The target is NADH dehydrogenase subunit E from Rhodobacterales.

Target sequence: MRKTMMMAVFMMGLAAPVAANPPLRDVQQIDDALYTVGLANEIRRKCPDISARFFKAISYLRALEDQARELGYSEAEIKAHLESDTEKKRLRARAADEMKAAGYKQNKQGYCALGRAEIAQKTEIGALLRVSR

Starting minibinder: SLEELDKQFEEYLKKKREIAELMREMLGMPPDESKLNEEEREERKQFWKMFDKEMAEKRKEFEEYKKELQQ

A model of the two together, with the target as the first chain:
């Protein structure tokens, strides 16, 4: 029986150096929070009738910065993550997929409908937005 | 050394401000106040006022920490 060879192959993968912090995209609570802010910002950008609640959104982001610091990430690591176009593009793709799954068109009308629904339902996304005058 | 600590602290404050500016940009708040409505202008003022207050408190704590190290 060949079961012994399977165990030897798995053993070769156990060596690990002392590692740095994992990428922030793999820290679920951080990544989900950045997704929330990112989608709120896309709604604000795409829908003229909806604006950001800047004080609330900034307070949300500052709390997120504190969480990352508590997890051991430096200010430089946090800044690099927030500046990353690769990460922004990934989160936008997630937003597009979730909008499509929810039945929203990815145009001005769809973003406005999503934004109004989030505000009315008092979601985390909706809490960062308001209907403009 | 104390000089090295001062340098590290000033770099920390600089990074905190850079991140705060990045957060403002991420939210699409234009640097030009003329494009903000009255509520948005007030929110912007309160944000920077609170940020500056926090940084002043951190500097006070840092100066106290340095004094303790010299005992």
């Amino acid at each position: 029986m060949r079961k012994t060879m399977m165990m030897a192959v798995f053993m070769m993968g156990l060596a690990a150096p002392v590692a740095a912090n994992p990428p922030l995209r793999d820290v679920q609570q951080i990544d989900d929070a950045l997704y929330t802010v990112g989608l709120a910002n896309e709604i604000r950008r795409k829908c003229p009738d909806i604006s950001a609640r800047f004080f609330k959104a900034i307070s949300y982001l500052r709390a997120l910065e504190d969480q990352a610091r508590e997890l051991g990430y430096s200010e430089a690591e946090i800044k690099a993550h927030l500046e990353s176009d690769t990460e922004k593009k990934r989160l936008r793709a997630r937003a597009a997929d979730e909008m499509k799954a929810a039945g929203y068109k990815q145009n001005k009308q769809g973003y406005c409908a999503l934004g109004r629904a989030e505000i009315a339902q008092k979601t985390e996304i909706g809490a960062l937005l308001r209907v403009s005058r | 050394s104390l000089e090295e600590l001062d340098k590290q602290f000033e770099e920390y404050l600089k990074k905190k401000r850079e991140i705060a500016e990045l957060m403002r940009e991420m939210l699409g708040m234009p640097p030009d106040e003329s494009k903000l409505n009255e509520e948005e202008r007030e929110e912007r003022k309160q944000f920077w006022k609170m940020f500056d207050k926090e940084m002043a408190e951190k500097r006070k704590e840092f100066e106290e920490y340095k004094k303790e190290l010299q005992q």

Nothing here was measured: every structure and outcome comes from a computational prediction.

The first mutant changes the binder's first helix with K16M, and it comes out behind the starting design in the prediction. Lys16 forms salt bridges with the target's Glu65 and Glu75, whereas the methionine version cannot be placed reliably on the target. A positive charge probably matters beside these acidic residues. The starting design remains the incumbent, the best so far and the basis for the next change.

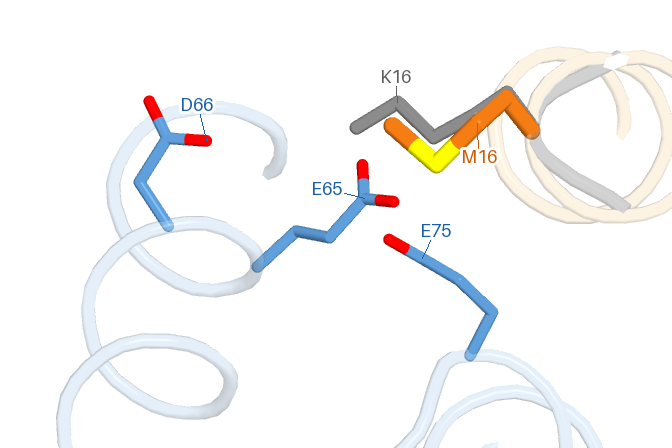
K16M laid onto the earlier pose, with the old side chain in gray, the new one in orange, and target residues Glu65, Asp66 and Glu75 in blue. Throughout, dashed lines are the polar contacts of just the one model drawn; the text goes by what most predictions agree on, which may be fewer bonds.

L27R, at the end of the same helix, is disfavored by the calculation. Leu27 nestles among the target's Phe54, Ala57, Ile58 and Leu61, while its backbone hydrogen-bonds to target Arg44. With arginine the binding mode becomes uncertain, plausibly because such a greasy patch cannot compensate a buried charge.

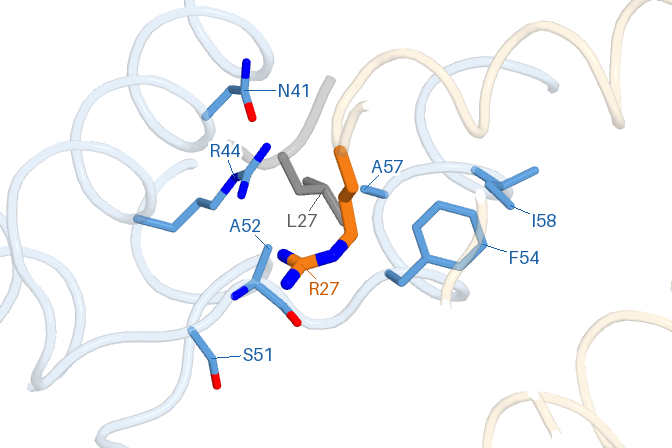
L27R with nearby target residues, including Arg44, Phe54, Ala57 and Ile58.

On the binder's second helix, E43F comes out ahead in the prediction. The glutamate touches target Phe55, hydrogen-bonds to the backbone of Phe54 and pairs with Arg130. Phenylalanine gives up the polar links and rests against the target's Phe54, Phe55 and Ile58. Elsewhere, binder Met26 gains contact with target Leu34 and Leu61. Broader nonpolar packing seems a worthwhile trade in this background, and the mutant becomes the incumbent.

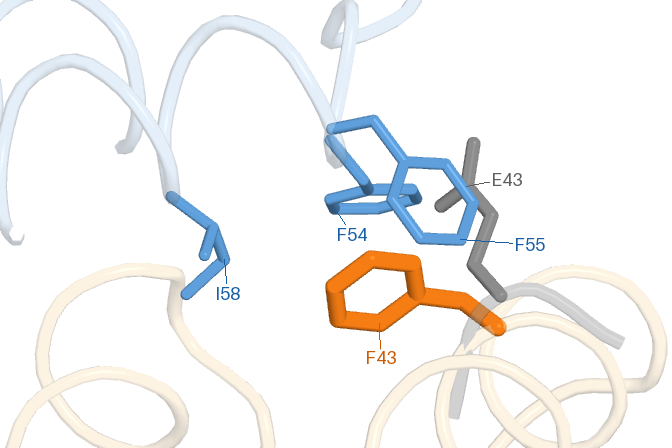
E43F beside target Phe54, Phe55 and Ile58, with the old binder laid onto the new pose.

Back on the first helix, K15L is favored by the calculation and is carried forward. Lysine and leucine both lie against the target's Glu75 and Ala76, so the contacts do not explain the gain. Leucine's strong tendency to form helices is one possible contribution.

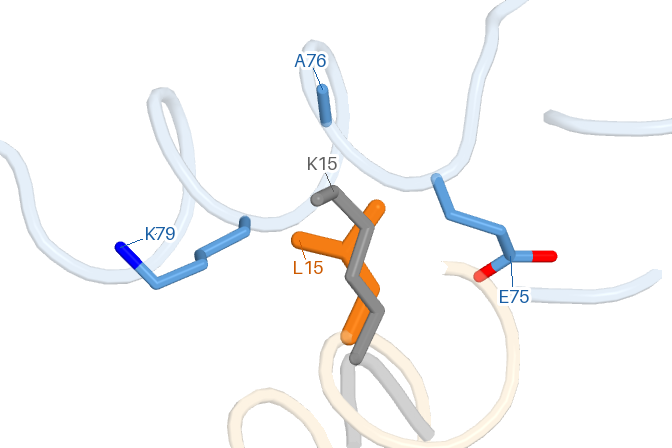
K15L near target Glu75, Ala76 and Lys79.

The next mutant repeats L27R, now alongside E43F and K15L, and falls far behind in the prediction. The incumbent's leucine still occupies the target patch around Ala57 and Leu61, and arginine again leaves no dependable model of the complex. The improvements elsewhere apparently cannot offset a charge here.

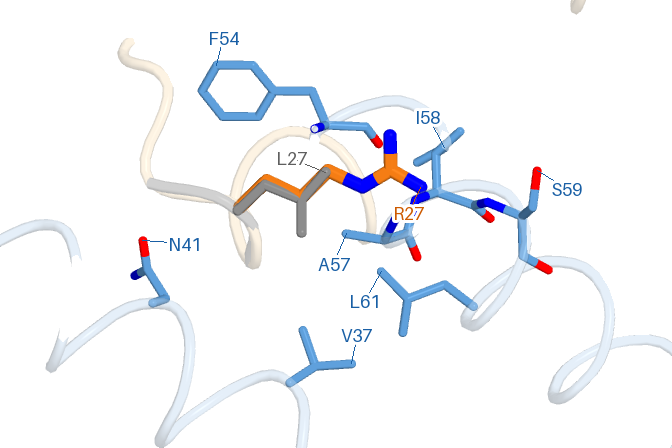
L27R laid onto the earlier pose, among target residues including Phe54, Ala57, Ile58 and Leu61.

M29S, in the loop between the binder's helices, is strongly disfavored by the calculation. Methionine leans on target Phe54, but the short, polar serine finds no lasting partner. The backbone hydrogen bond from binder Gly28 to target Arg44 also disappears, suggesting that Met29 helps hold the loop in place.

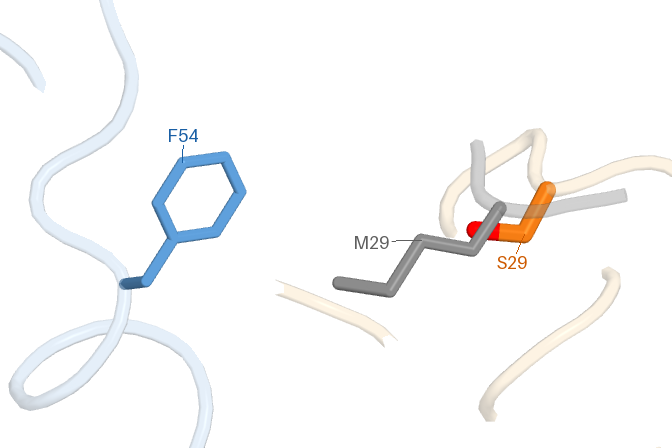
M29S next to target Phe54.

At the same position, M29I comes out about level with the incumbent and is not kept. Isoleucine preserves the contact with target Phe54, which fits a need for nonpolar bulk more than for methionine itself. Meanwhile, binder Met26 trades its hydrogen bond to target Asn41 for contact with Val37, and binder Lys16 gains a salt bridge to target Glu75.

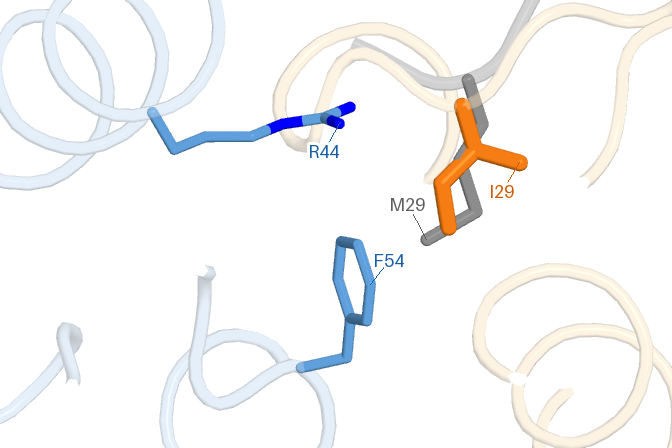
M29I with target Arg44 and Phe54.

With L27Y, the prediction puts the mutant far behind. Tyrosine keeps the backbone bond to target Arg44 and still meets Phe54 and Ala57. It also reaches the target's Val37, Asn41 and Ala52 and hydrogen-bonds to the backbone of Leu128, but it abandons Ile58 and Leu61. Together with the arginine results, this suggests a site suited to a compact aliphatic side chain, whose fit new contacts do not replace.

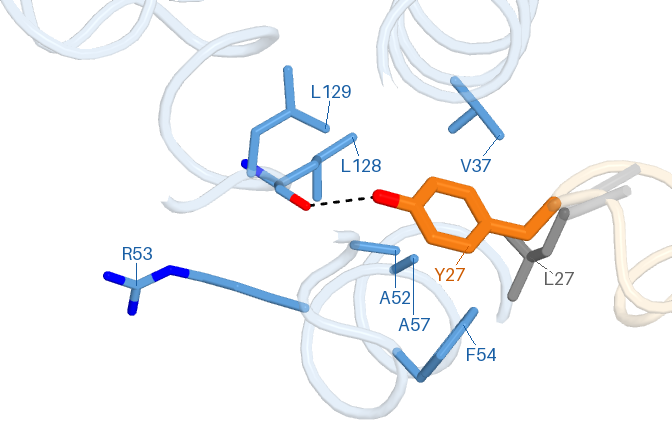
L27Y among target residues including Val37, Ala52, Phe54, Ala57 and Leu128.

Q46R, on the second helix, makes little difference to the calculation, so the incumbent stands. Glutamine and arginine both touch target Phe55, and the added charge finds no salt-bridge partner.

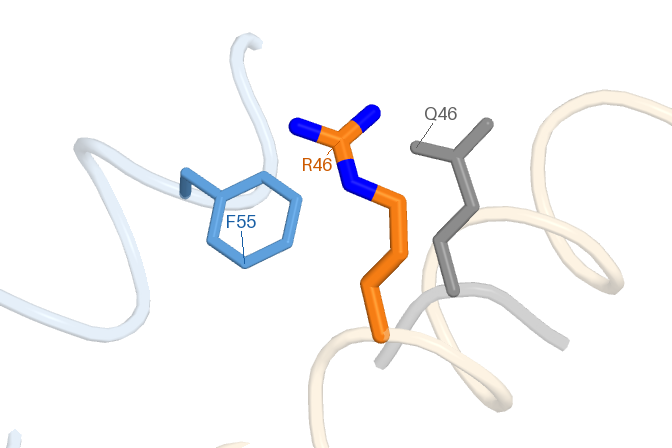
Q46R alongside target Phe55.

Earlier in that helix, E40Y is disfavored in the prediction. Glu40 forms a salt bridge with target Arg44 and sits against Phe54, while tyrosine makes no consistent contact. The backbones of binder Leu27 and Gly28 also lose their hydrogen bonds to that arginine. The glutamate may therefore hold the flexible target side chain where the binder's backbone can reach it.

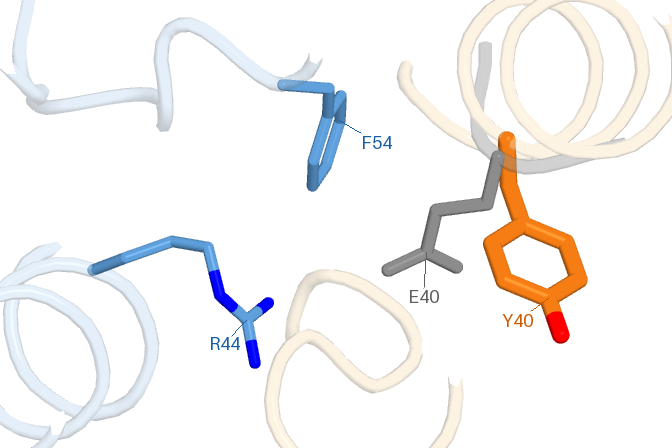
E40Y near target Arg44 and Phe54.

The change R24L, on the first helix, is favored by the calculation and gives a new incumbent. Arg24 has no stable target contact, and leucine only grazes target Ile58, so the benefit may be indirect. Binder Met26 now meets target Val37, and binder Phe51 meets target Arg62. Against that, binder Leu27 loses target Phe54, binder Glu39 loses its salt bridge to target Arg130, and binder Lys16 sits near the similarly charged Arg62. These mixed shifts offer no clear explanation.

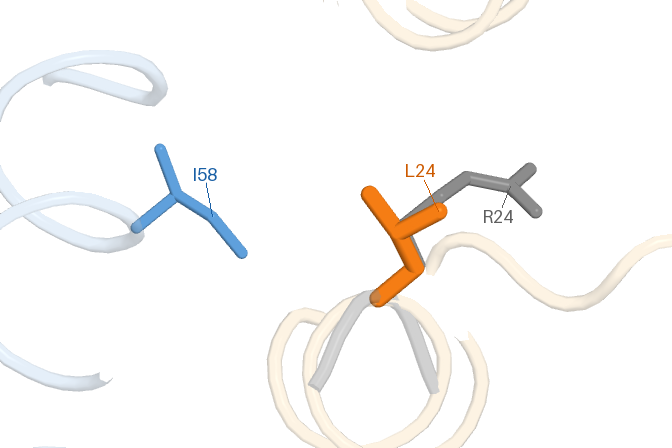
R24L beside target Ile58.

K16R ends up roughly even in the prediction, and lysine stays. Both side chains pair with target Glu65 and lie near the positive Arg62, and arginine also approaches target Arg69. Set beside K16M, this suggests that the charge matters more than which residue supplies it.

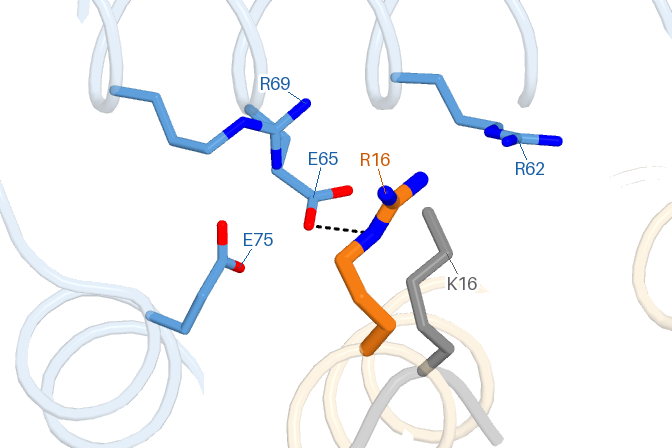
K16R with target Arg62, Glu65, Arg69 and Glu75.

Y12F, on the first helix, is neither favored nor disfavored by the calculation and is not adopted. Either ring rests on target Glu75, and phenylalanine adds a contact with target Phe10. The tyrosine hydroxyl appears dispensable.

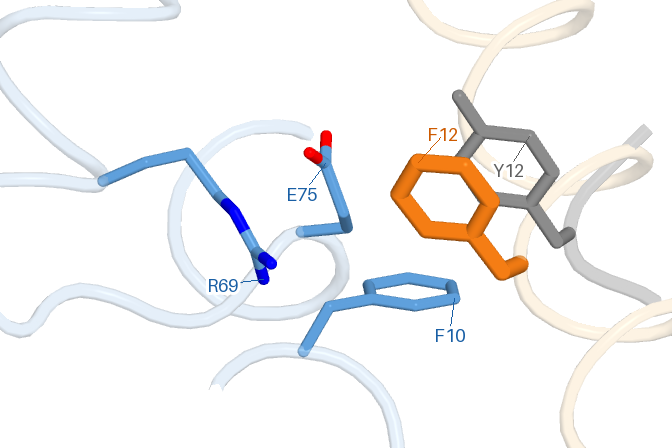
Y12F near target Phe10, Arg69 and Glu75.

On the second helix, F47L leaves the prediction essentially unchanged, and the incumbent holds. Leucine covers target Ile58 as phenylalanine does, so an aromatic ring seems unnecessary. Target Arg62 loses both its contact with binder Phe51 and its potentially repulsive closeness to binder Lys16.

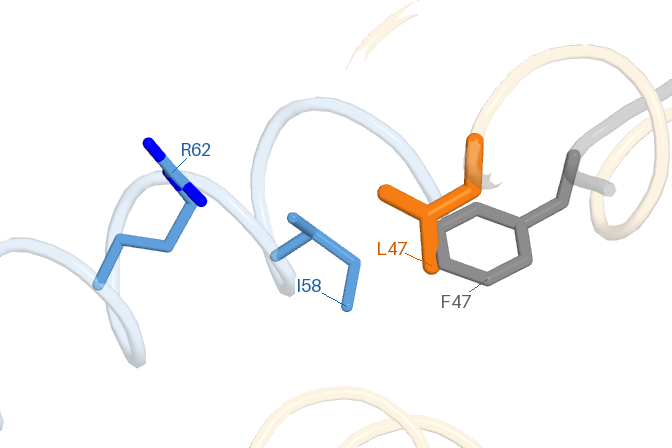
F47L next to target Ile58 and Arg62.

M29I returns, this time with Leu24 present, and again roughly ties in the calculation. Isoleucine takes over methionine's contact with target Phe54, and binder Glu39 regains its salt bridge to target Arg130 without evident benefit. Methionine is retained.

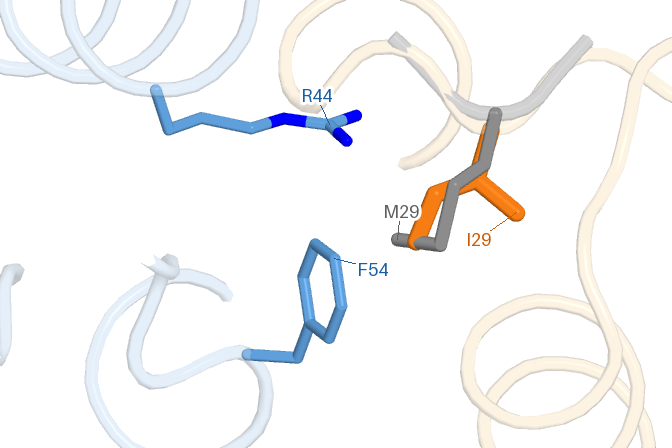
M29I beside target Arg44 and Phe54.

F43E reverses an earlier change and comes out about level in the prediction, so Phe43 stays. Glutamate keeps contact with target Phe54 and Phe55 but loses Ile58. Binder Leu24 and Leu27 now touch target Phe54, and binder Glu39 pairs with target Arg130, while binder Leu27 and Glu40 lose their links to target Arg44. Phenylalanine's earlier advantage thus seems to depend on context, perhaps because the leucines can now supply similar packing.

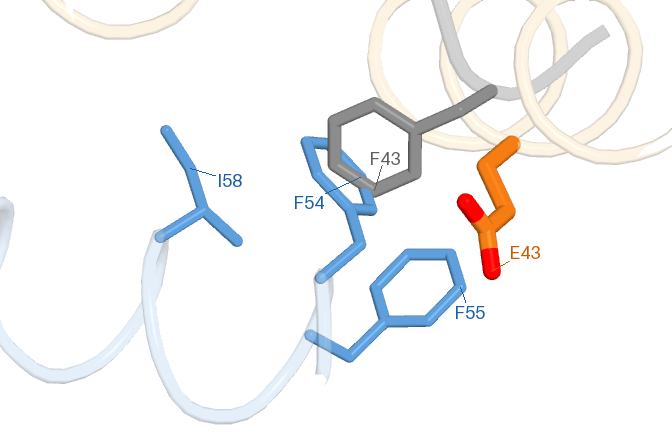
F43E with target Phe54, Phe55 and Ile58.

The best design of the series carries K15L, R24L and E43F. It comes out far ahead of the start in the prediction, with a confidently modelled interface.

Final sequence: SLEELDKQFEEYLKLKREIAELMLEMLGMPPDESKLNEEEREFRKQFWKMFDKEMAEKRKEFEEYKKELQQ

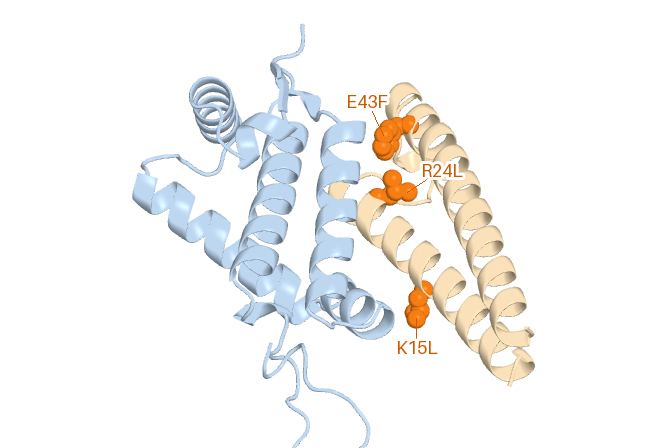
The whole final complex, with the target in pale blue, the binder in pale orange, and side chains that differ from the start as orange spheres.

For this target, the predictions favor a binder that covers the nonpolar surface formed by its Phe54, Phe55, Ala57, Ile58 and Leu61. On the binder, that means leucine at position 27, supported by Met23 and Met26, and a sizeable nonpolar residue such as methionine or isoleucine at 29. Position 47 accepts phenylalanine or leucine, while phenylalanine at 43 helps in only one of the backgrounds compared. Leucines at 15 and 24 are also favored, for less obvious reasons. Binder Ile19 and Leu22 extend the modelled interface toward target Ile78, Lys79 and Leu82, though neither is varied here.

Around this core, the predictions favor complementary charges: lysine or arginine at binder position 16 facing target Glu65, and glutamate at 40 facing target Arg44, which also bonds to the binder's backbone at 27 and 28. They argue against arginine or tyrosine at 27, a small polar residue like serine at 29, and trading the charges at 16 or 40 for neutral bulk.